The starting design is an 84-residue helical minibinder set against a Cys-tRNA(Pro)/Cys-tRNA(Cys) deacylase from Actinomycetes.

Target sequence: MTRPDRSRRATPALAAVLAAGVPHEVLTYTVTEVHPGQGYGLAVARALGIDPAQMFKTLMVQGPEGQIGTAVIPVECSLELKSAAVAFGWKRSVLATPEVAERRSGSVVGGISPLGHRRPSPVALDRSAQDLEELGASIIVSAGQRGLSLRLSPADLVRLTDAMVVPLTVPV

Starting design: MDEFIEKLFKEFKKRMKEYGFKNEKIINIGFLYGFYYLEGDVNKEEFLKMFKKFLKNKGLDDDYAKKLAEKFLEIFEEAVKKVS

This is the structural model for those sequences.
């Protein structure tokens, strides 16, 4: 290796999966193009050659009393804020501002992971992850920085985050 | 490592400076709001509302915050077009 593999130990998310000893794969990617209307997450899935249904994004949400929650949904979907509020027991939810999201996750926008948060928040994982588990398929999430992702089982992701598995996405 | 995001940020920053906006910290943060828009996590109206609120919290008056948020989105979209 011409460069030390710092990506494997550079983020708290990577440290969390290593410490837990769960089967995982570290994926690196470079996105060179994003088509208008398709979003960055779909471009990441394309760059990795991965089914977009397996690629999940992590969104920080906020409740009316300033509570913070972590919602993990497929990159091709939109978060249903009412469903997130129900999952967390709040009257309503909004998407956290980028600066709040970065502060609470310890990662930059575009690289936020559901793993390795310095101050953990409740996690909700979209029900589609359960379908992946039933198929024996993996889930891919950010590893806490842009250009770096983690592949692991949905069951292991739930165990590591204590996630509630619930419907979270806007109906198609 | 992410070539697209680096190119986009450089183009956005360049265009903001050409517009005459010099506050580097606000340019950097504005880019993050643009990224929410790029991901489809917020639409145009949500971007404008959210970023205008950020600008007002930084002390800008309502009219200027509105105009600046609209310009940030315009320049962000132009930058996306350029690097896409």
């Amino acid at each position: 290796m011409t460069r030390p593999d710092r990506s494997r130990r550079a983020t708290p998310a990577l440290a969390a999966v290593l410490a837990a000893g769960v089967p995982h794969e570290v994926l690196t990617y470079t996105v060179t193009e994003v088509h208008p209307g398709q979003g960055y997450g779909l471009a990441v899935a394309r760059a990795l050659g991965i089914d977009p249904a397996q690629m999940f994004k992590t969104l920080m949400v906020q409740g009316p009393e300033g509570q913070i929650g972590t919602a993990v949904i497929p990159v091709e979907c939109s978060l249903e804020l009412k469903s997130a509020a129900v999952a967390f027991g709040w009257k309503r939810s909004v998407l956290a501002t980028p600066e709040v999201a970065e502060r609470r996750s310890g990662s930059v926008v575009g690289g936020i992971s559901p793993l390795g948060h310095r101050r953990p928040s409740p996690v909700a994982l979209d029900r589609s992850a359960q379908d992946l588990e039933e198929l024996g398929a993996s889930i891919i999430v950010s590893a806490g920085q842009r250009g770096l992702s983690l592949r692991l089982s949905p069951a292991d992701l739930v165990r590591l985050t204590d996630a509630m598995v619930v419907p979270l996405t806007v109906p198609v | 490592m992410d070539e697209f995001i680096e190119k986009l940020f450089k183009e956005f920053k360049k265009r903001m400076k050409e517009y005459g906006f010099k506050n580097e910290k606000i340019i950097n943060i504005g880019f993050l709001y643009g990224f929410y828009y790029l991901e489809g996590d917020v639409n145009k109206e949500e971007f404008l509302k959210m970023f205008k609120k950020f600008l007002k919290n930084k002390g800008l008056d309502d009219d200027y915050a509105k105009k600046l948020a609209e310009k940030f989105l315009e320049i962000f979209e132009e930058a996306v077009k350029k690097v896409s």

The binder's N-terminus and first helix lie along the target loop from Val31 to Tyr40. Its second helix covers the target's Leu95 to Glu99 and Val109, and binder Asp41 forms a salt bridge with target Lys57. All structures and effects on binding described here are computed rather than measured, and reflect how a structure prediction model judges the interface. Each variant is compared with the parent sequence, the best design up to that point.

## Position 80

Q: Binder Val80, in the fourth helix, has no lasting contact with the target. What comes of changing valine 80 to phenylalanine?

A: The modelled interaction gets stronger, and Phe80 is kept. Its ring meets target Val34 and Pro36, although binder Ser84 loses its hydrogen bond to the Val34 backbone. The longer side chain probably spans a gap that valine cannot.

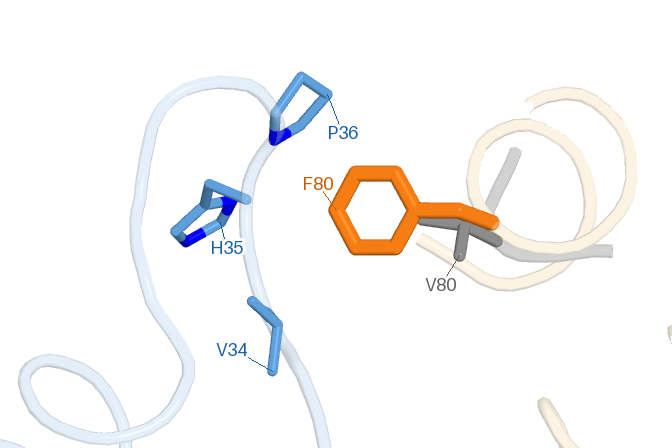
Valine 80 to phenylalanine, with the old side chain gray, the new one orange, and target Val34, His35 and Pro36 blue. Each close-up shows one of several predicted models, with close polar atoms joined by dashes; the description keeps to bonds found in a majority of the models.

## Positions 32 and 35

Q: In the binder's second helix, Leu32 touches target Pro98, while Phe35 touches Tyr40, Val109 and Gly110. What if we change leucine 32 to isoleucine and phenylalanine 35 to isoleucine?

A: The modelled interaction becomes much weaker, so the parent sequence stays. Ile32 adds target Val109, Ile35 retains only Val109, and binder Glu39 loses its hydrogen bond to target Gly41. Isoleucine branches close to the backbone and may suit this helix poorly, but neither change is tested alone.

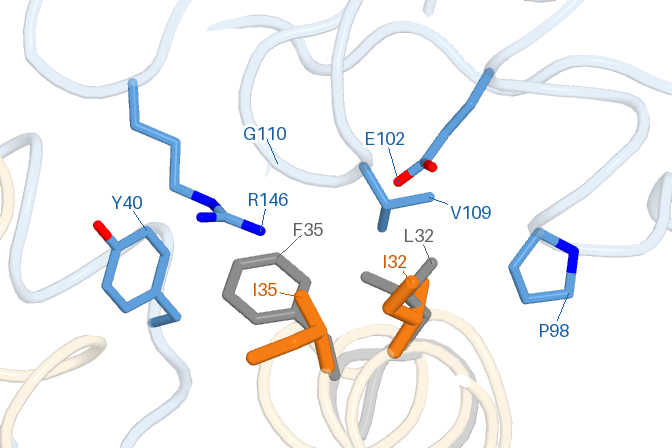
Leucine 32 and phenylalanine 35 to isoleucine, with target Tyr40, Pro98 and Val109.

## Position 33

Q: Tyr33, in the binder's second helix, lies against target Pro98 and Glu99 and hydrogen-bonds to the latter. How does tyrosine 33 to lysine fare?

A: It is dropped, with a far weaker modelled interaction. Lysine cannot be placed reliably, so its contacts are unknown. A positive charge near Glu99 seems to be no substitute for the ring and hydroxyl.

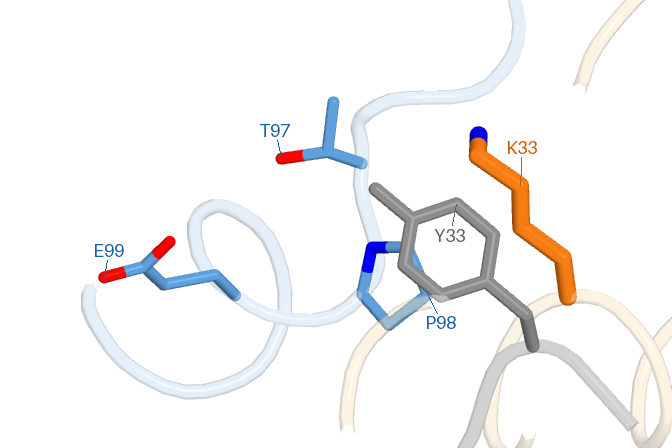
Tyrosine 33 to lysine, with target Thr97, Pro98 and Glu99.

## Position 36

Q: One turn along, binder Tyr36 contacts target Leu95, Thr97, Pro98 and Val109 and hydrogen-bonds to the Ala96 backbone. What follows from tyrosine 36 to aspartate?

A: The modelled interaction weakens sharply, and tyrosine stays. Asp36 only grazes Pro98 and Val109, and binder Met50 and Phe54 lose contact with target Leu95 and Glu99, respectively. A short, charged side chain probably cannot cover this largely nonpolar patch.

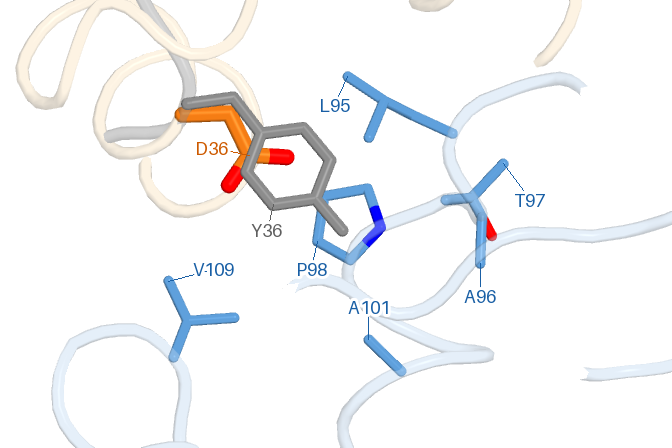
Tyrosine 36 to aspartate, with target Leu95, Ala96, Pro98 and Val109.

## Positions 39 and 80

Q: Glu39, in the binder's second helix, touches target Tyr40 and hydrogen-bonds to the Gly41 backbone, while binder Phe80 meets Val34 and Pro36. What about glutamate 39 to glycine together with phenylalanine 80 to valine?

A: A much weaker modelled interaction rules the pair out. Gly39 merely brushes the target, and Val80 loses the ring's contacts, though binder Ser84 regains its hydrogen bond. Undoing the earlier gain probably explains part of the loss, and glycine's share is not isolated.

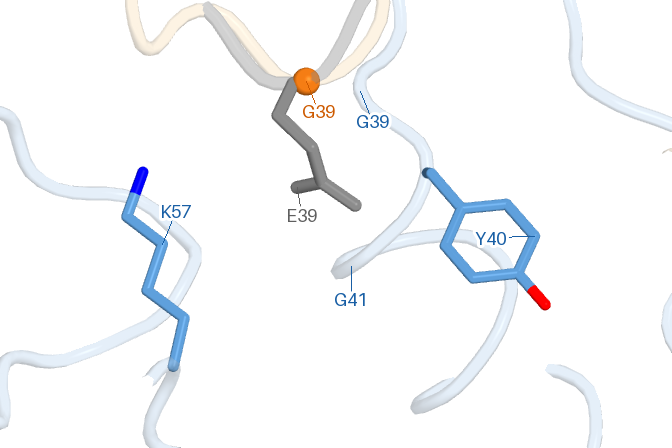
Glutamate 39 to glycine, with target Tyr40, Gly41 and Lys57.

## Position 4

Q: Phe4, in the binder's first helix, lies along target Val31 to Val34 and shares a backbone hydrogen bond with Val31. What does phenylalanine 4 to methionine do?

A: The modelled interaction gets weaker, so Phe4 remains. Methionine still touches Val31 and Val34 but loses Thr32, Glu33 and the hydrogen bond. A broad ring may support this loop better than a flexible chain.

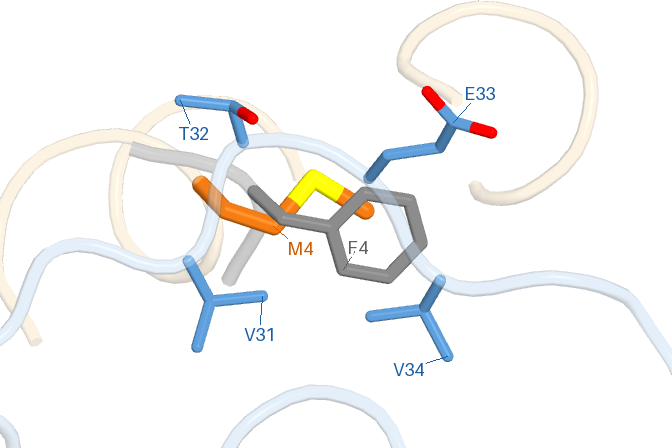
Phenylalanine 4 to methionine, with target Val31 through Val34.

## Positions 2 and 4

Q: Near the binder's N-terminus, Asp2 touches target Val31 and hydrogen-bonds to Tyr40, while Phe4 lines the target loop. What happens with aspartate 2 to threonine and phenylalanine 4 to glycine?

A: This variant's modelled interaction is far weaker, and it is set aside. Thr2 touches target Arg146 instead, and Gly4 keeps only the backbone hydrogen bond. Losing the ring is a plausible cause, given the methionine result, but threonine may contribute.

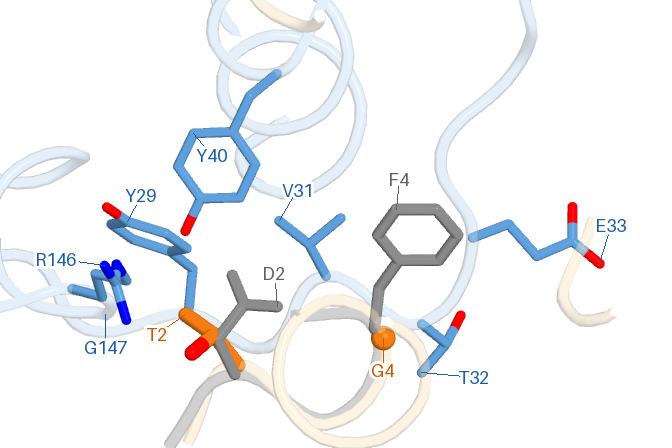
Aspartate 2 to threonine and phenylalanine 4 to glycine, with target Val31, Tyr40 and Arg146.

## Positions 29 and 42

Q: The binder's Ile29, in the second helix, skims target Glu99, and its Val42, in a loop, skims Leu95. How do isoleucine 29 to leucine and valine 42 to phenylalanine fare?

A: Together they greatly weaken the modelled interaction, and neither is kept. Leu29 stays at the margin. Phe42 settles against Leu95, but binder Met50 loses that contact, and binder Tyr33 and Phe54 lose their packing with Glu99. The new ring may crowd its neighbours, though the two changes cannot be separated.

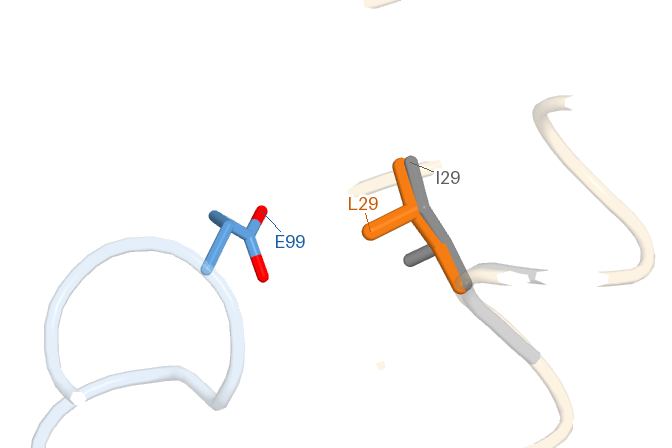
Isoleucine 29 to leucine, with target Glu99.

## Position 3

Q: Glu3, just before the binder's first helix, rests against target Thr30. What is the effect of glutamate 3 to aspartate?

A: The modelled interaction strengthens, and Asp3 joins the parent sequence. The shorter side chain only brushes target Thr30 and Val31. Binder Met1 gains target Thr32, while binder Asp2 lets go of Val31 and Tyr40. These contacts do not readily explain the gain.

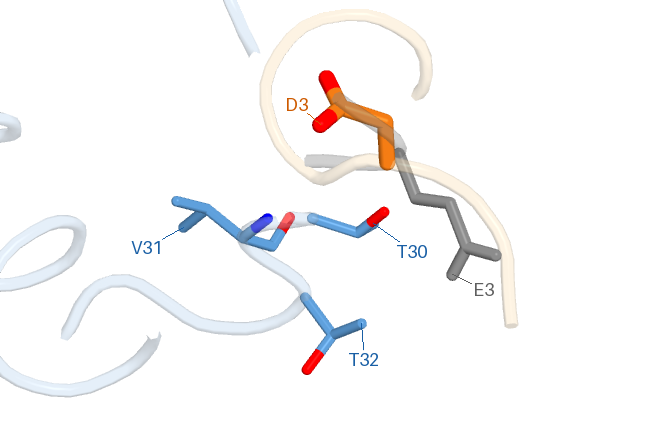
Glutamate 3 to aspartate, with target Thr30, Val31 and Thr32.

## Positions 5 and 35

Q: Ile5, in the binder's first helix, touches target Tyr40 and Arg146, and binder Phe35 touches Tyr40, Val109 and Gly110. What if we change isoleucine 5 to leucine and phenylalanine 35 to leucine?

A: The modelled interaction gets stronger, and both changes carry forward. Leu5 keeps the same partners, while Leu35 retains only Val109. Binder Asp3 now hydrogen-bonds to target Tyr40 and the Val31 backbone. The pair may let the N-terminus settle better, but neither change can take the credit alone.

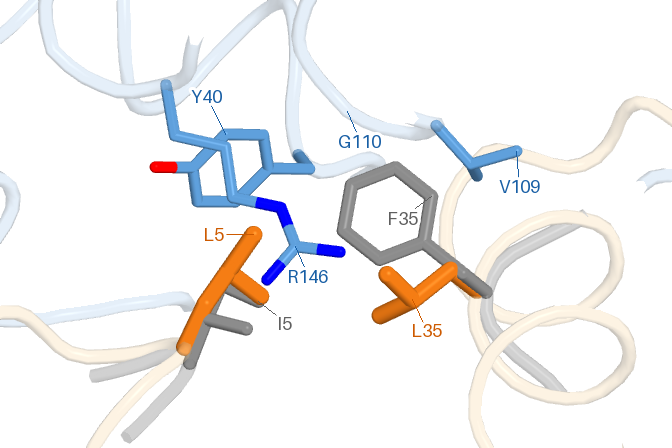
Isoleucine 5 and phenylalanine 35 to leucine, with target Tyr40, Val109 and Arg146.

## Position 5

Q: Binder Leu5 now sits against target Tyr40 and Arg146. What comes of leucine 5 to glycine?

A: The modelled interaction is much weaker, so leucine stays. Gly5 makes no lasting contact and binder Asp3 loses its hydrogen bonds, although binder Glu39 gains a salt bridge to Arg146. Glycine removes nonpolar bulk and may also loosen the helix.

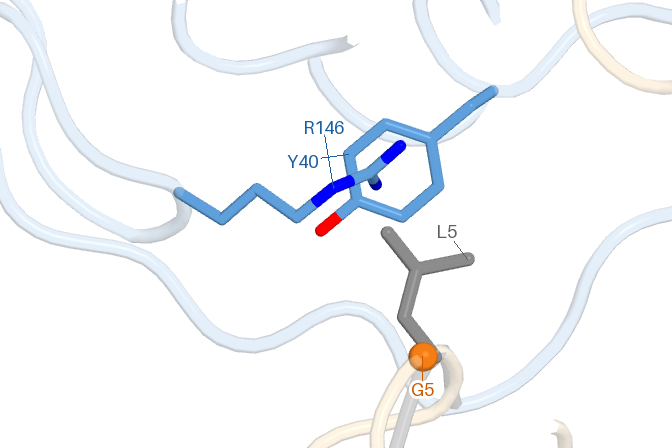
Leucine 5 to glycine, with target Tyr40 and Arg146.

## Position 84

Q: Ser84, the binder's C-terminal residue, lightly touches target Val34 and Pro36. What does serine 84 to tyrosine do?

A: It weakens the modelled interaction and is not adopted. Tyr84 does rest against Pro36, and binder Glu39 regains packing with target Tyr40, so the contacts leave the loss unexplained.

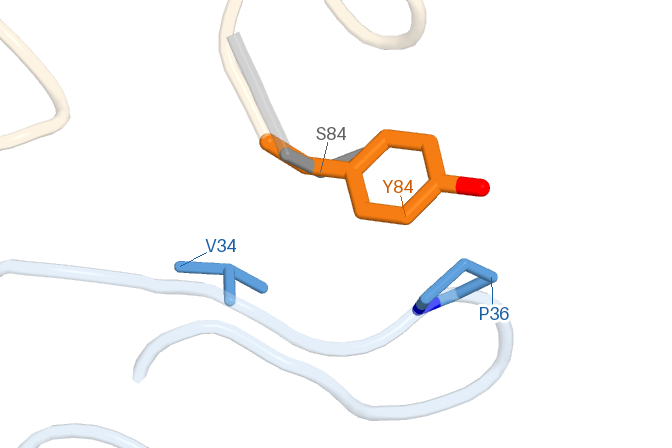
Serine 84 to tyrosine, with target Val34 and Pro36.

## Position 32

Q: Binder Leu32 leans on target Pro98. How does leucine 32 to glutamine compare?

A: The modelled interaction is essentially unchanged, and the parent sequence keeps leucine. Gln32 retains Pro98, adds target Val108 and Val109, and hydrogen-bonds to the Val109 backbone. The cost of stripping water from the amide may offset these additions.

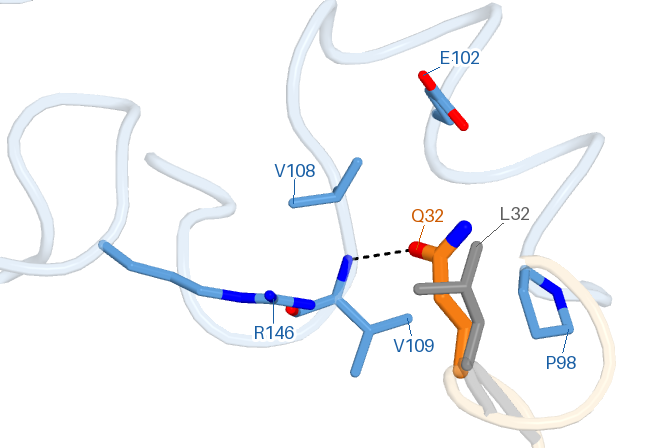
Leucine 32 to glutamine, with target Pro98, Val108 and Val109.

## Position 36 again

Q: Binder Tyr36 still covers target Leu95, Thr97, Pro98 and Val109 and bonds to the Ala96 backbone. What happens with tyrosine 36 to alanine?

A: The modelled interaction gets far weaker, and the change is discarded. Ala36 has no stable contact, and binder Glu39 loses a salt bridge to target Lys57. Since both alanine and aspartate fare badly, the missing tyrosine probably matters more than aspartate's charge.

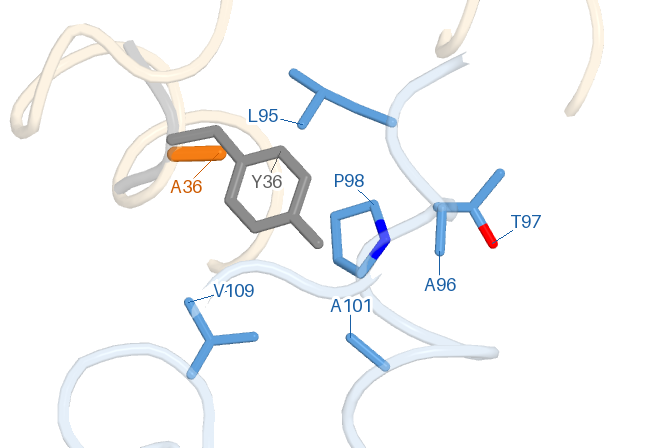
Tyrosine 36 to alanine, with target Leu95, Ala96, Pro98 and Val109.

## Position 80 again

Q: Binder Phe80 lies against target Val34 and Pro36. What follows from phenylalanine 80 to arginine?

A: The modelled interaction holds about level, and Phe80 stays. Arginine trades the ring's contacts for hydrogen bonds to the backbone of target His35 and Gln38. Reaching this loop seems to matter more than the chemistry used to engage it.

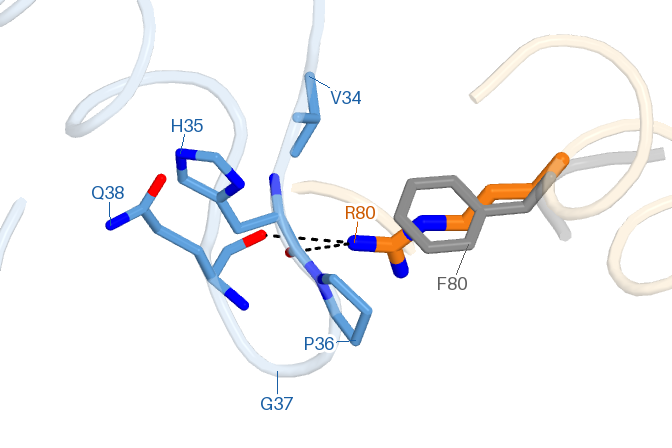
Phenylalanine 80 to arginine, with target Val34 through Gln38.

## Positions 5 and 40

Q: Binder Leu5 contacts target Tyr40 and Arg146, and binder Gly40, in the loop after the second helix, grazes target Ser78. What about leucine 5 to tyrosine with glycine 40 to serine?

A: The modelled interaction weakens greatly, so the parent sequence stands. Tyr5 keeps leucine's partners and Ser40 skims target Leu59 and Leu95, but binder Asp3 loses its hydrogen bonds. The larger ring may displace the N-terminus, or serine may strain the loop.

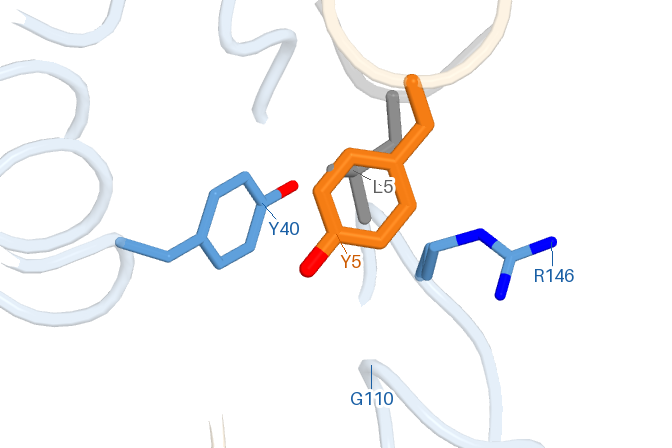
Leucine 5 to tyrosine, with target Tyr40, Gly110 and Arg146.

## What this target wants

The best design overall combines glutamate 3 to aspartate, isoleucine 5 to leucine, phenylalanine 35 to leucine and valine 80 to phenylalanine. Its modelled interaction is far stronger than the starting design's, and its interface is predicted with confidence.

Final design: MDDFLEKLFKEFKKRMKEYGFKNEKIINIGFLYGLYYLEGDVNKEEFLKMFKKFLKNKGLDDDYAKKLAEKFLEIFEEAFKKVS

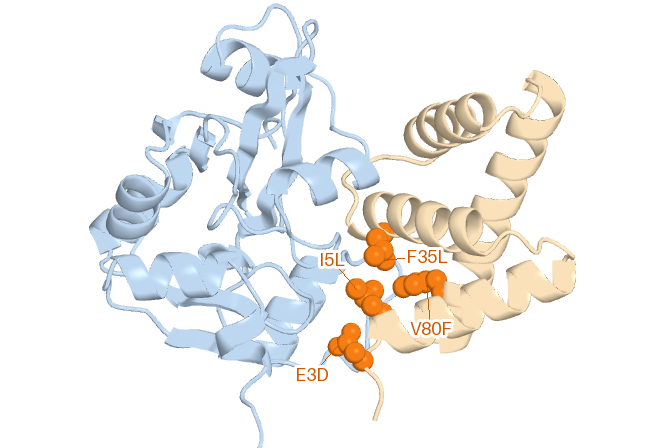
The final complex, with the target pale blue, the binder pale orange and the changed side chains as orange spheres.

The predictions favor tyrosines at binder positions 33 and 36, which combine broad contact around target Pro98 with hydrogen bonds. Along the target loop from Val31 to Tyr40, they favor aspartate at binder position 3, phenylalanine at 4, and leucine at 5 paired with leucine at 35. Position 80 calls for reach, from phenylalanine or arginine, and position 32 accepts leucine or glutamine. Binder Glu39 and Asp41 both pair with target Lys57, though neither is tested alone.

The predictions argue against small side chains at 5 and 36, lysine at 33, losing the ring at 4, and tyrosine at 84. Isoleucines at 32 and 35, glycine at 39, and rings at 5 or 42 are also suspect, though each appears only alongside another change. An added contact is no guarantee of stronger predicted binding, so check what the rest of the interface gives up to make it.